The binder covered a surface of a TerB family tellurite resistance protein from Bacteroidales where several helices met neighbouring loops. Aromatic and aliphatic side chains lined much of it, with charged groups and exposed backbone along the margins. The 65-residue minibinder laid its long first helix across this patch.

Target sequence: MNGKLSYSNEDDKCYGATGMAIGLMVFNGEDMLDSMNLDANPGAIMDMRDMFYFNGNPGLSAKSAWQRIKANYGLTVAMLISNVMCRSMVLDRSSVSAEMRQRIYEVVAEEGRESCGLDDDEISRIFNQEYTVLFRVFNHTGVHGIVHDFADTFKRRRIMSRLEILEALRALSTL

Starting binder: MSRRRRRRRRKKRLLRRAAVAQVRLRRLIVEFQRSEDDKDDDVREEVEEELEEILEEELEKVDKL

The two are predicted to dock like this:
Amino acid sequence: MNGKLSYSNEDDKCYGATGMAIGLMVFNGEDMLDSMNLDANPGAIMDMRDMFYFNGNPGLSAKSAWQRIKANYGLTVAMLISNVMCRSMVLDRSSVSAEMRQRIYEVVAEEGRESCGLDDDEISRIFNQEYTVLFRVFNHTGVHGIVHDFADTFKRRRIMSRLEILEALRALSTL
Amino acid sequence: MSRRRRRRRRKKRLLRRAAVAQVRLRRLIVEFQRSEDDKDDDVREEVEEELEEILEEELEKVDKL
Repeated sequence: MNGKLSYSNEDDKCYGATGMAIGLMVFNGEDMLDSMNLDANPGAIMDMRDMFYFNGNPGLSAKSAWQRIKANYGLTVAMLISNVMCRSMVLDRSSVSAEMRQRIYEVVAEEGRESCGLDDDEISRIFNQEYTVLFRVFNHTGVHGIVHDFADTFKRRRIMSRLEILEALRALSTL
Repeated sequence: MSRRRRRRRRKKRLLRRAAVAQVRLRRLIVEFQRSEDDKDDDVREEVEEELEEILEEELEKVDKL
């Protein structure tokens, strides 16, 4: 990754989206995932399921809504870390620089404070704990194989449904 | 204003803030998926309009509680 977070080419898009899907799977957030379309607008390559708390439930408490927001924050952080790790460690076969790690942290920390009501200690703990787990995942040679196979399938099919994605990533649970 | 009415207004305020937070988290994921070639402001504006429409729909659901 040329020191930039934005996508430079199709492989970058493909491995970035694959990374985010894996990040969701690792943290049991697969309910957020809808579909993937490599030919979509880059901001829409991974499509997310509607996770709004009022989807037919007028009894939802404010406490439950905010617990969900904080859980979704953690899943969002995992997706962004995984996007970068998959592109750097699997596609480019290079480490994630300390500068890039810090840049991811600054992006998610700003949003955690401004939107999610989190303090700096909680944000740092979430980020560092998830980073440690995901580094181990994307450093695993078995995961590299799953990623390359998924990426080849995604590039060939261009569009993958939720069920196709979950089936293709099922092998993660064997590691 | 009655105690029940104040409690309902406080709940609605907290739920509106949660809806905004959820849309902002989704916006962050969208922004992270941008290409260098997506320097076209029209494409970026379209995505932002979609997210704003989703938020407006959620806020309407909150207001009906």

All structures and effects on binding were computed, and none was tested by experiment. In each round a script made several swaps in the parent sequence, the best binder so far, and the variant was ranked against it.

Round 1 changed binder Ala18 to Phe and Glu58 to Ile, and the variant ranked lower. The alanine had sat against target Tyr53 and Trp66. The ring reached further, to target Phe54, Ala65 and Ile69, but left Tyr53, and binder Leu14 lost its backbone hydrogen bond to Trp66, perhaps through crowding. Ile58 removed a like-charge approach to target Asp50 but also gave up the contact with Phe52.

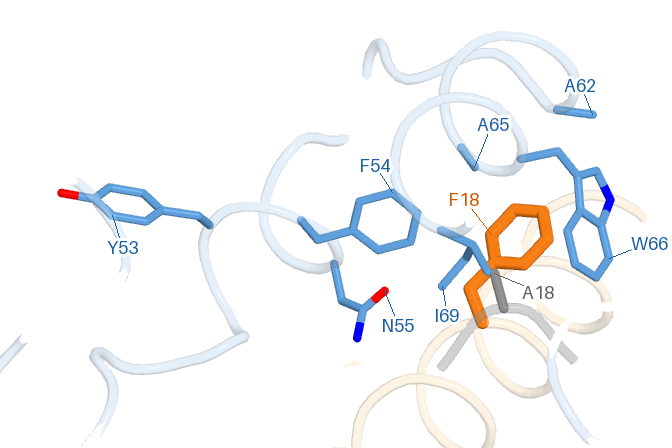
Binder Ala18 to Phe near target Tyr53, Phe54, Trp66 and Ile69, with the old side chain gray, the new one orange and target residues blue. Only one of the repeated predictions is pictured each time, with dashes for its possible hydrogen bonds; a bond that most other predictions lack is treated as absent in the text.

Round 2 combined Leu14 to Ile, Ala21 to Gly, Arg24 to Ile and Phe32 to Asp, and ranked far lower. No reliable bound arrangement emerged. Arg24 had formed salt bridges with target Glu111 and Glu114, which isoleucine cannot do, while Asp32 would have brought a charge among target Leu5, Leu80 and Val84. Either could have been costly.

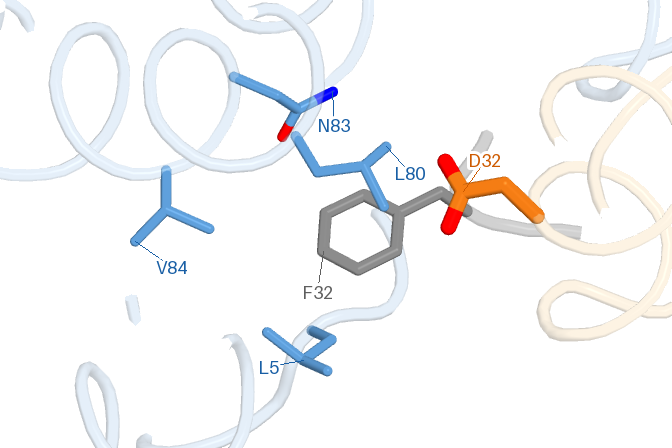
Binder Phe32 to Asp, overlaid on the parent's pose, with target Leu5, Leu80, Asn83 and Val84.

Leu14 to Phe and Phe32 to Trp, in round 3, ranked lower. Phe14 kept the leucine's contacts with target Ala62 and Trp66. Trp32 added target Ile104 and Val107 to those of the phenylalanine, while binder Leu28 lost Val107. The larger ring may simply have displaced its neighbour.

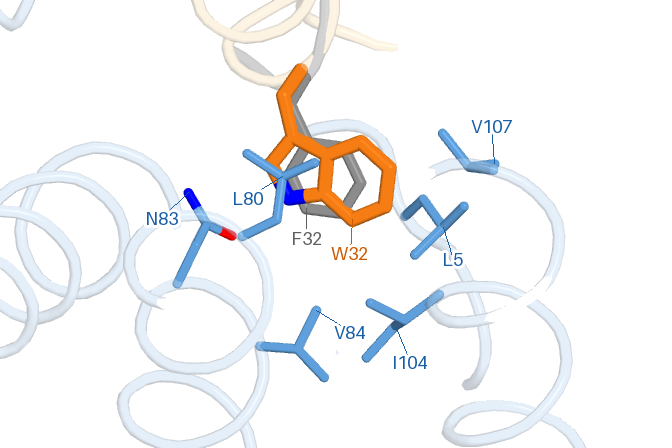
Binder Phe32 to Trp among target Leu5, Leu80, Ile104 and Val107.

Round 4 tried Glu31 to Gln and Gln33 to Met, with essentially no change in rank. Position 31 made no lasting contact in either form. Met33 still lay against target Tyr7 and Met20 but could not reproduce the glutamine's hydrogen bonds to the backbone of Gly43 and Met46, which suggested that those bonds were dispensable here.

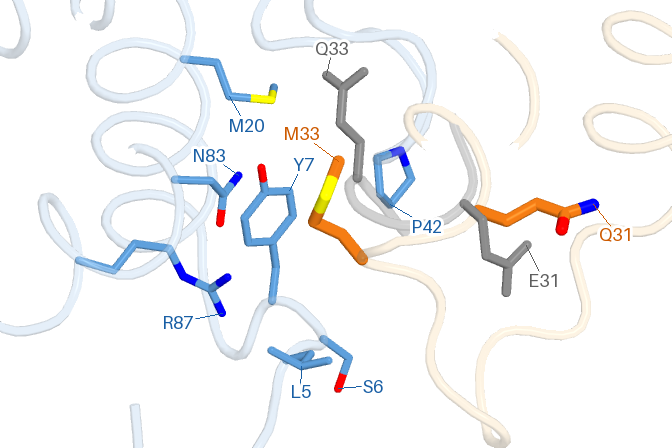
Binder Gln33 to Met and Glu31 to Gln, with target Tyr7, Met20 and Asn83.

In round 5, Ala18 to Ser, Arg24 to Leu, Glu36 to Arg and Glu58 to Ala ranked far lower. The complex could not be modelled convincingly. Leu24 removed the charge facing target Glu111, and Arg36 put a positive charge where glutamate had paired with target Lys4. Disrupted charge pairing was a plausible cause, though no swap was isolated.

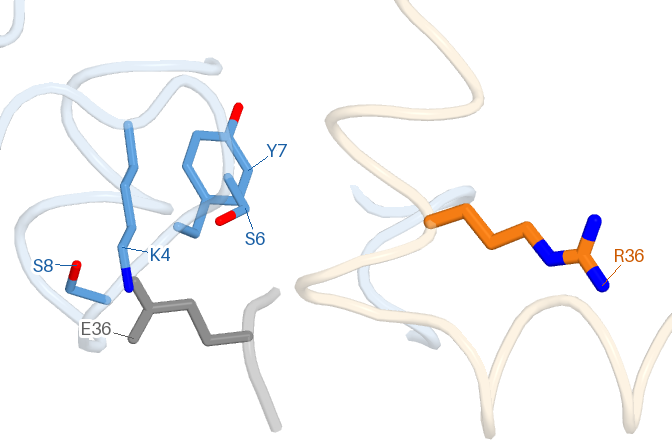
Binder Glu36 to Arg, overlaid on the parent's pose, beside target Lys4, Ser6 and Tyr7.

Round 6 brought Ala19 to Gly, Ala21 to Leu, Gln33 to His and Val62 to Pro, and also ranked far lower, with the binder's placement uncertain. Ala21 had fitted against target Trp66, Ile69 and Ser115, where leucine may have been too bulky. Glycine and proline could also have weakened the helices that met target Tyr53 and Phe54.

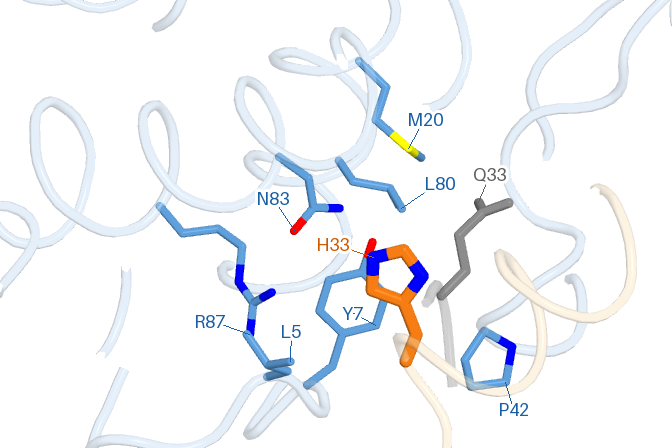
Binder Gln33 to His near target Tyr7, Met20 and Asn83.

Ile29 to Val with Gln33 to Asn left the rank about level in round 7. The shorter valine kept target Met79 but no longer reached Thr76. Asn33 traded the glutamine's partners for hydrogen bonds to target Tyr7, Asn83 and the Leu5 backbone, while binder Arg34 and Glu36 lost their backbone bonds to Tyr7. Gains and losses apparently balanced.

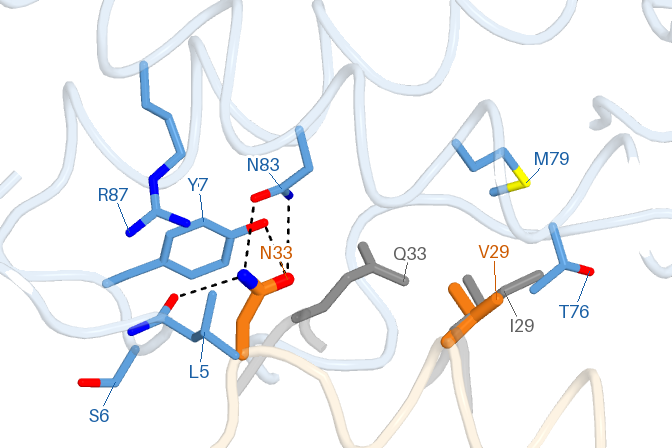
Binder Gln33 to Asn and Ile29 to Val, with target Leu5, Tyr7, Thr76, Met79 and Asn83.

Round 8, with Ala18 to Ser, Leu28 to Asp, Arg34 to Lys and Glu58 to Pro, ranked far lower and gave no dependable model of the complex. Leu28 had rested on target Leu80, Val107 and Glu111, so aspartate would have faced both nonpolar groups and a like charge. Proline within the binder's third helix was another likely liability.

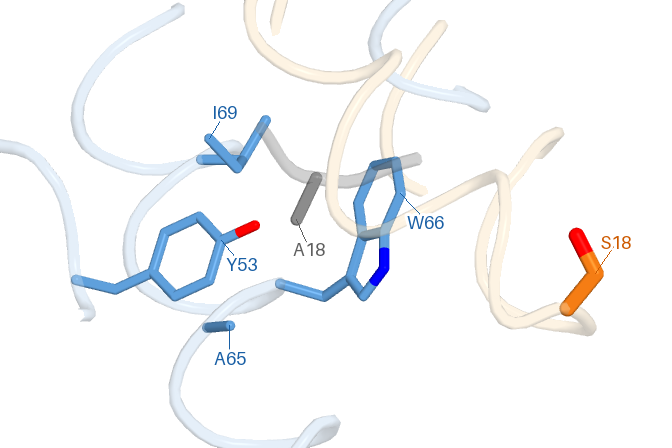
Binder Ala18 to Ser, overlaid on the parent's pose, with target Tyr53, Trp66 and Ile69.

Round 9 changed Phe32 to Ala and Arg34 to Met, and the variant ranked higher. Ala32 retained only target Leu80, letting go of Leu5, Asn83 and Val84, and Met34 preserved the backbone hydrogen bond to Tyr7. Along the helix, binder Ala18 picked up target Ile69, Ile29 picked up Met51, and Leu28 moved from Leu80 and Val107 to Thr76. Removing the ring may have let the helix settle differently, though the methionine could also have contributed. Both swaps entered the parent sequence.

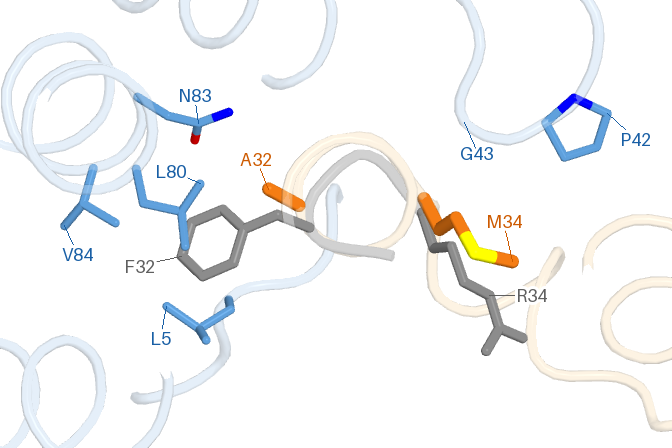
Binder Phe32 to Ala and Arg34 to Met, with target Leu5, Pro42, Gly43 and Leu80.

Ala21 to Lys and Gln33 to Asn ranked far lower in round 10, without a well-defined binding position. Asn33 had been tolerated in the earlier parent, so suspicion fell on the long, charged lysine, placed where a methyl group had met target Trp66, Ile69 and Ser115.

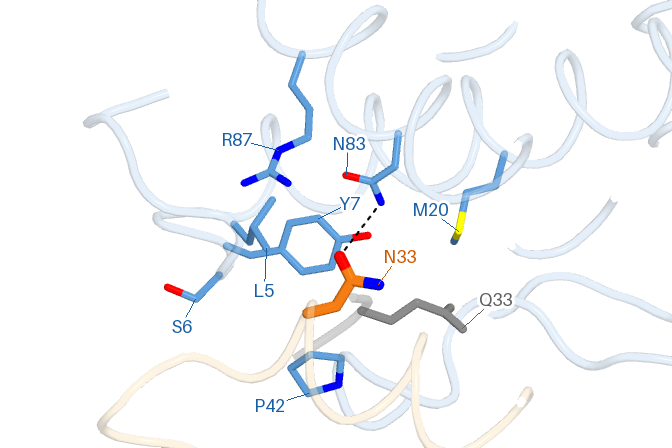
Binder Gln33 to Asn near target Tyr7, Met20 and Asn83.

Round 11 made Ala21 to Gly, Asp38 to Glu, Val47 to Tyr and Leu65 to Ser, and the rank was much the same. Gly21 lost target Trp66 and Ile69 and only grazed Ser115, while Glu38 stayed on Pro42 and added a salt bridge to Lys13. Positions 47 and 65 had little contact before or after. Position 21 thus seemed able to shrink, making glycine an unlikely sole cause of the drop in round 2.

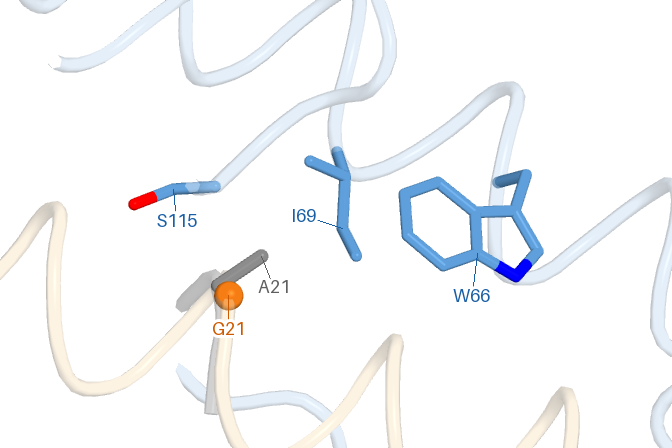
Binder Ala21 to Gly facing target Trp66, Ile69 and Ser115.

With Ala21 to His, Leu28 to Arg, Ser35 to Ile and Glu58 to Tyr, round 12 ranked far lower. The model offered no trustworthy contacts to compare. Histidine again put bulk at position 21, and arginine replaced a leucine that had lain against target Thr76 and Glu111, so crowding was a reasonable guess.

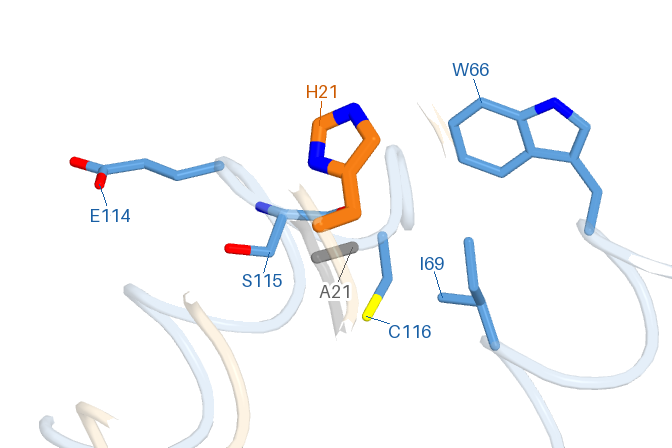
Binder Ala21 to His among target Trp66, Ile69, Ser115 and Cys116.

Round 13 paired Leu14 to Tyr with Glu36 to Asn and ranked lower. Tyr14 made the same contacts as leucine. Asn36 kept a hydrogen bond to target Ser6 but lost the salt bridge to Lys4 and the backbone bond to Tyr7, probably loosening this edge. Binder Ala18 and Ile29 also lost the contacts gained in round 9.

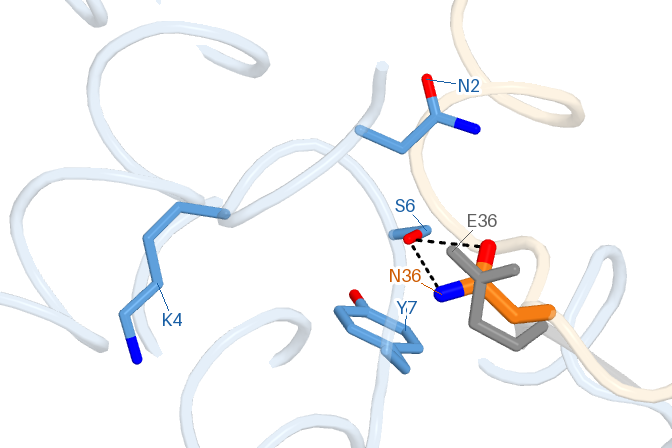
Binder Glu36 to Asn beside target Lys4, Ser6 and Tyr7.

Leu14 to Ala and Leu28 to Val ranked lower in round 14. Ala14 retained the backbone hydrogen bond to target Trp66 but no longer reached Ala62. Val28 still met target Thr76 and Glu111, although valine suits a helix less well than leucine, and binder Ile29 lost target Met51. Either swap might have accounted for the decline.

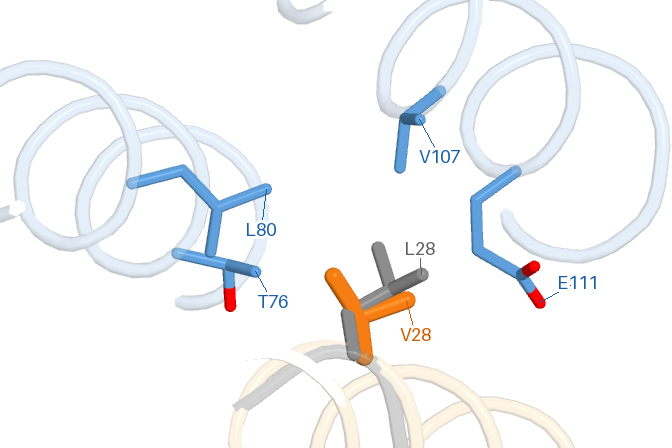
Binder Leu28 to Val with target Thr76, Leu80, Val107 and Glu111.

In round 15, Ala21 to Pro and Gln22 to Gly ranked far lower. Pro21 kept the alanine's contacts, but Gly22 left target Ile69 and merely brushed Tyr53 and Asn55. Binder Lys11 and Arg24 lost hydrogen bonds to target Leu60 and Ser115, respectively. Adjacent proline and glycine probably destabilised the main binding helix.

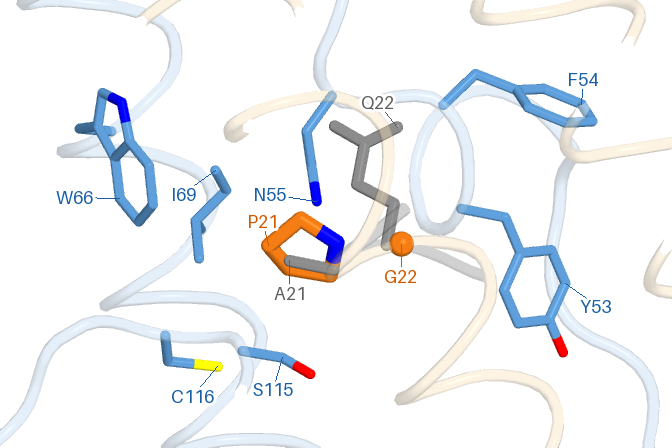
Binder Ala21 to Pro and Gln22 to Gly, with target Tyr53, Asn55, Trp66, Ile69 and Ser115.

Round 16 combined Arg26 to Met, Asp38 to Glu, Lys39 to Leu and Asp41 to Ser, and ranked higher. The arginine had only skimmed target Asp47 and Met51, whereas methionine lay against Tyr53, a good partner for a flexible nonpolar chain. Glu38 remained on target Pro42, and positions 39 and 41 contributed little or no contact. Binder Glu58 gained a hydrogen bond to the backbone of target Asn55, while the salt bridges to target Glu114 and Lys4 disappeared. Met26 was the most visible explanation, though it was never tested alone, and all four swaps were kept.

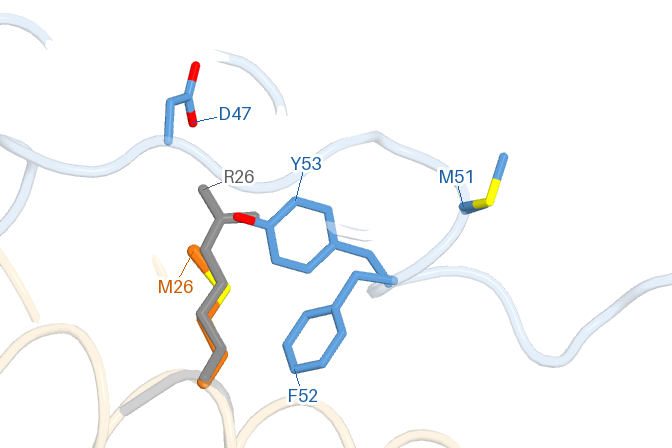
Binder Arg26 to Met with target Asp47, Met51, Phe52 and Tyr53.

That variant was the best of the run. Carrying the swaps from rounds 9 and 16, it ranked far higher than the start and had a confidently predicted interface.

Final binder: MSRRRRRRRRKKRLLRRAAVAQVRLMRLIVEAQMSEDELDSDVREEVEEELEEILEEELEKVDKL

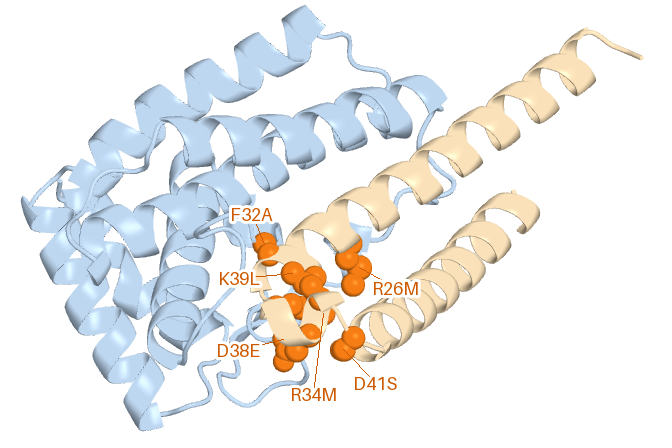
The final complex, with the target pale blue, the binder pale orange and side chains that differ from the start as orange spheres.

Taken together, the predictions favoured an unbroken first helix with modest side chains facing the target. Binder positions 18 and 21 did best small, against target Trp66 and Ile69, and alanine suited position 32 beside target Leu80. Aliphatic residues carried much of the rest: Leu14 on target Ala62, Leu25 on Tyr73 and Thr76, Met26 on Tyr53, and Leu28 and Ile29 around Thr76. Among the binder's polar residues, Arg24 paired with target Glu111, Gln22 hydrogen-bonded to target Asn72 and the Phe52 backbone, and Gln33 bound the backbone near target Gly43, though it tolerated methionine or asparagine in the starting design.

Because the swaps always came in groups, the warnings remained inferences. The predictions argued against bulk at binder positions 18 and 21, aromatic rings at 14, charge at 28 or 32, loss of the arginine at 24 or the glutamate at 36, and proline within the helices. They favoured a close fit along an intact helix over larger side chains that merely reached more of the target.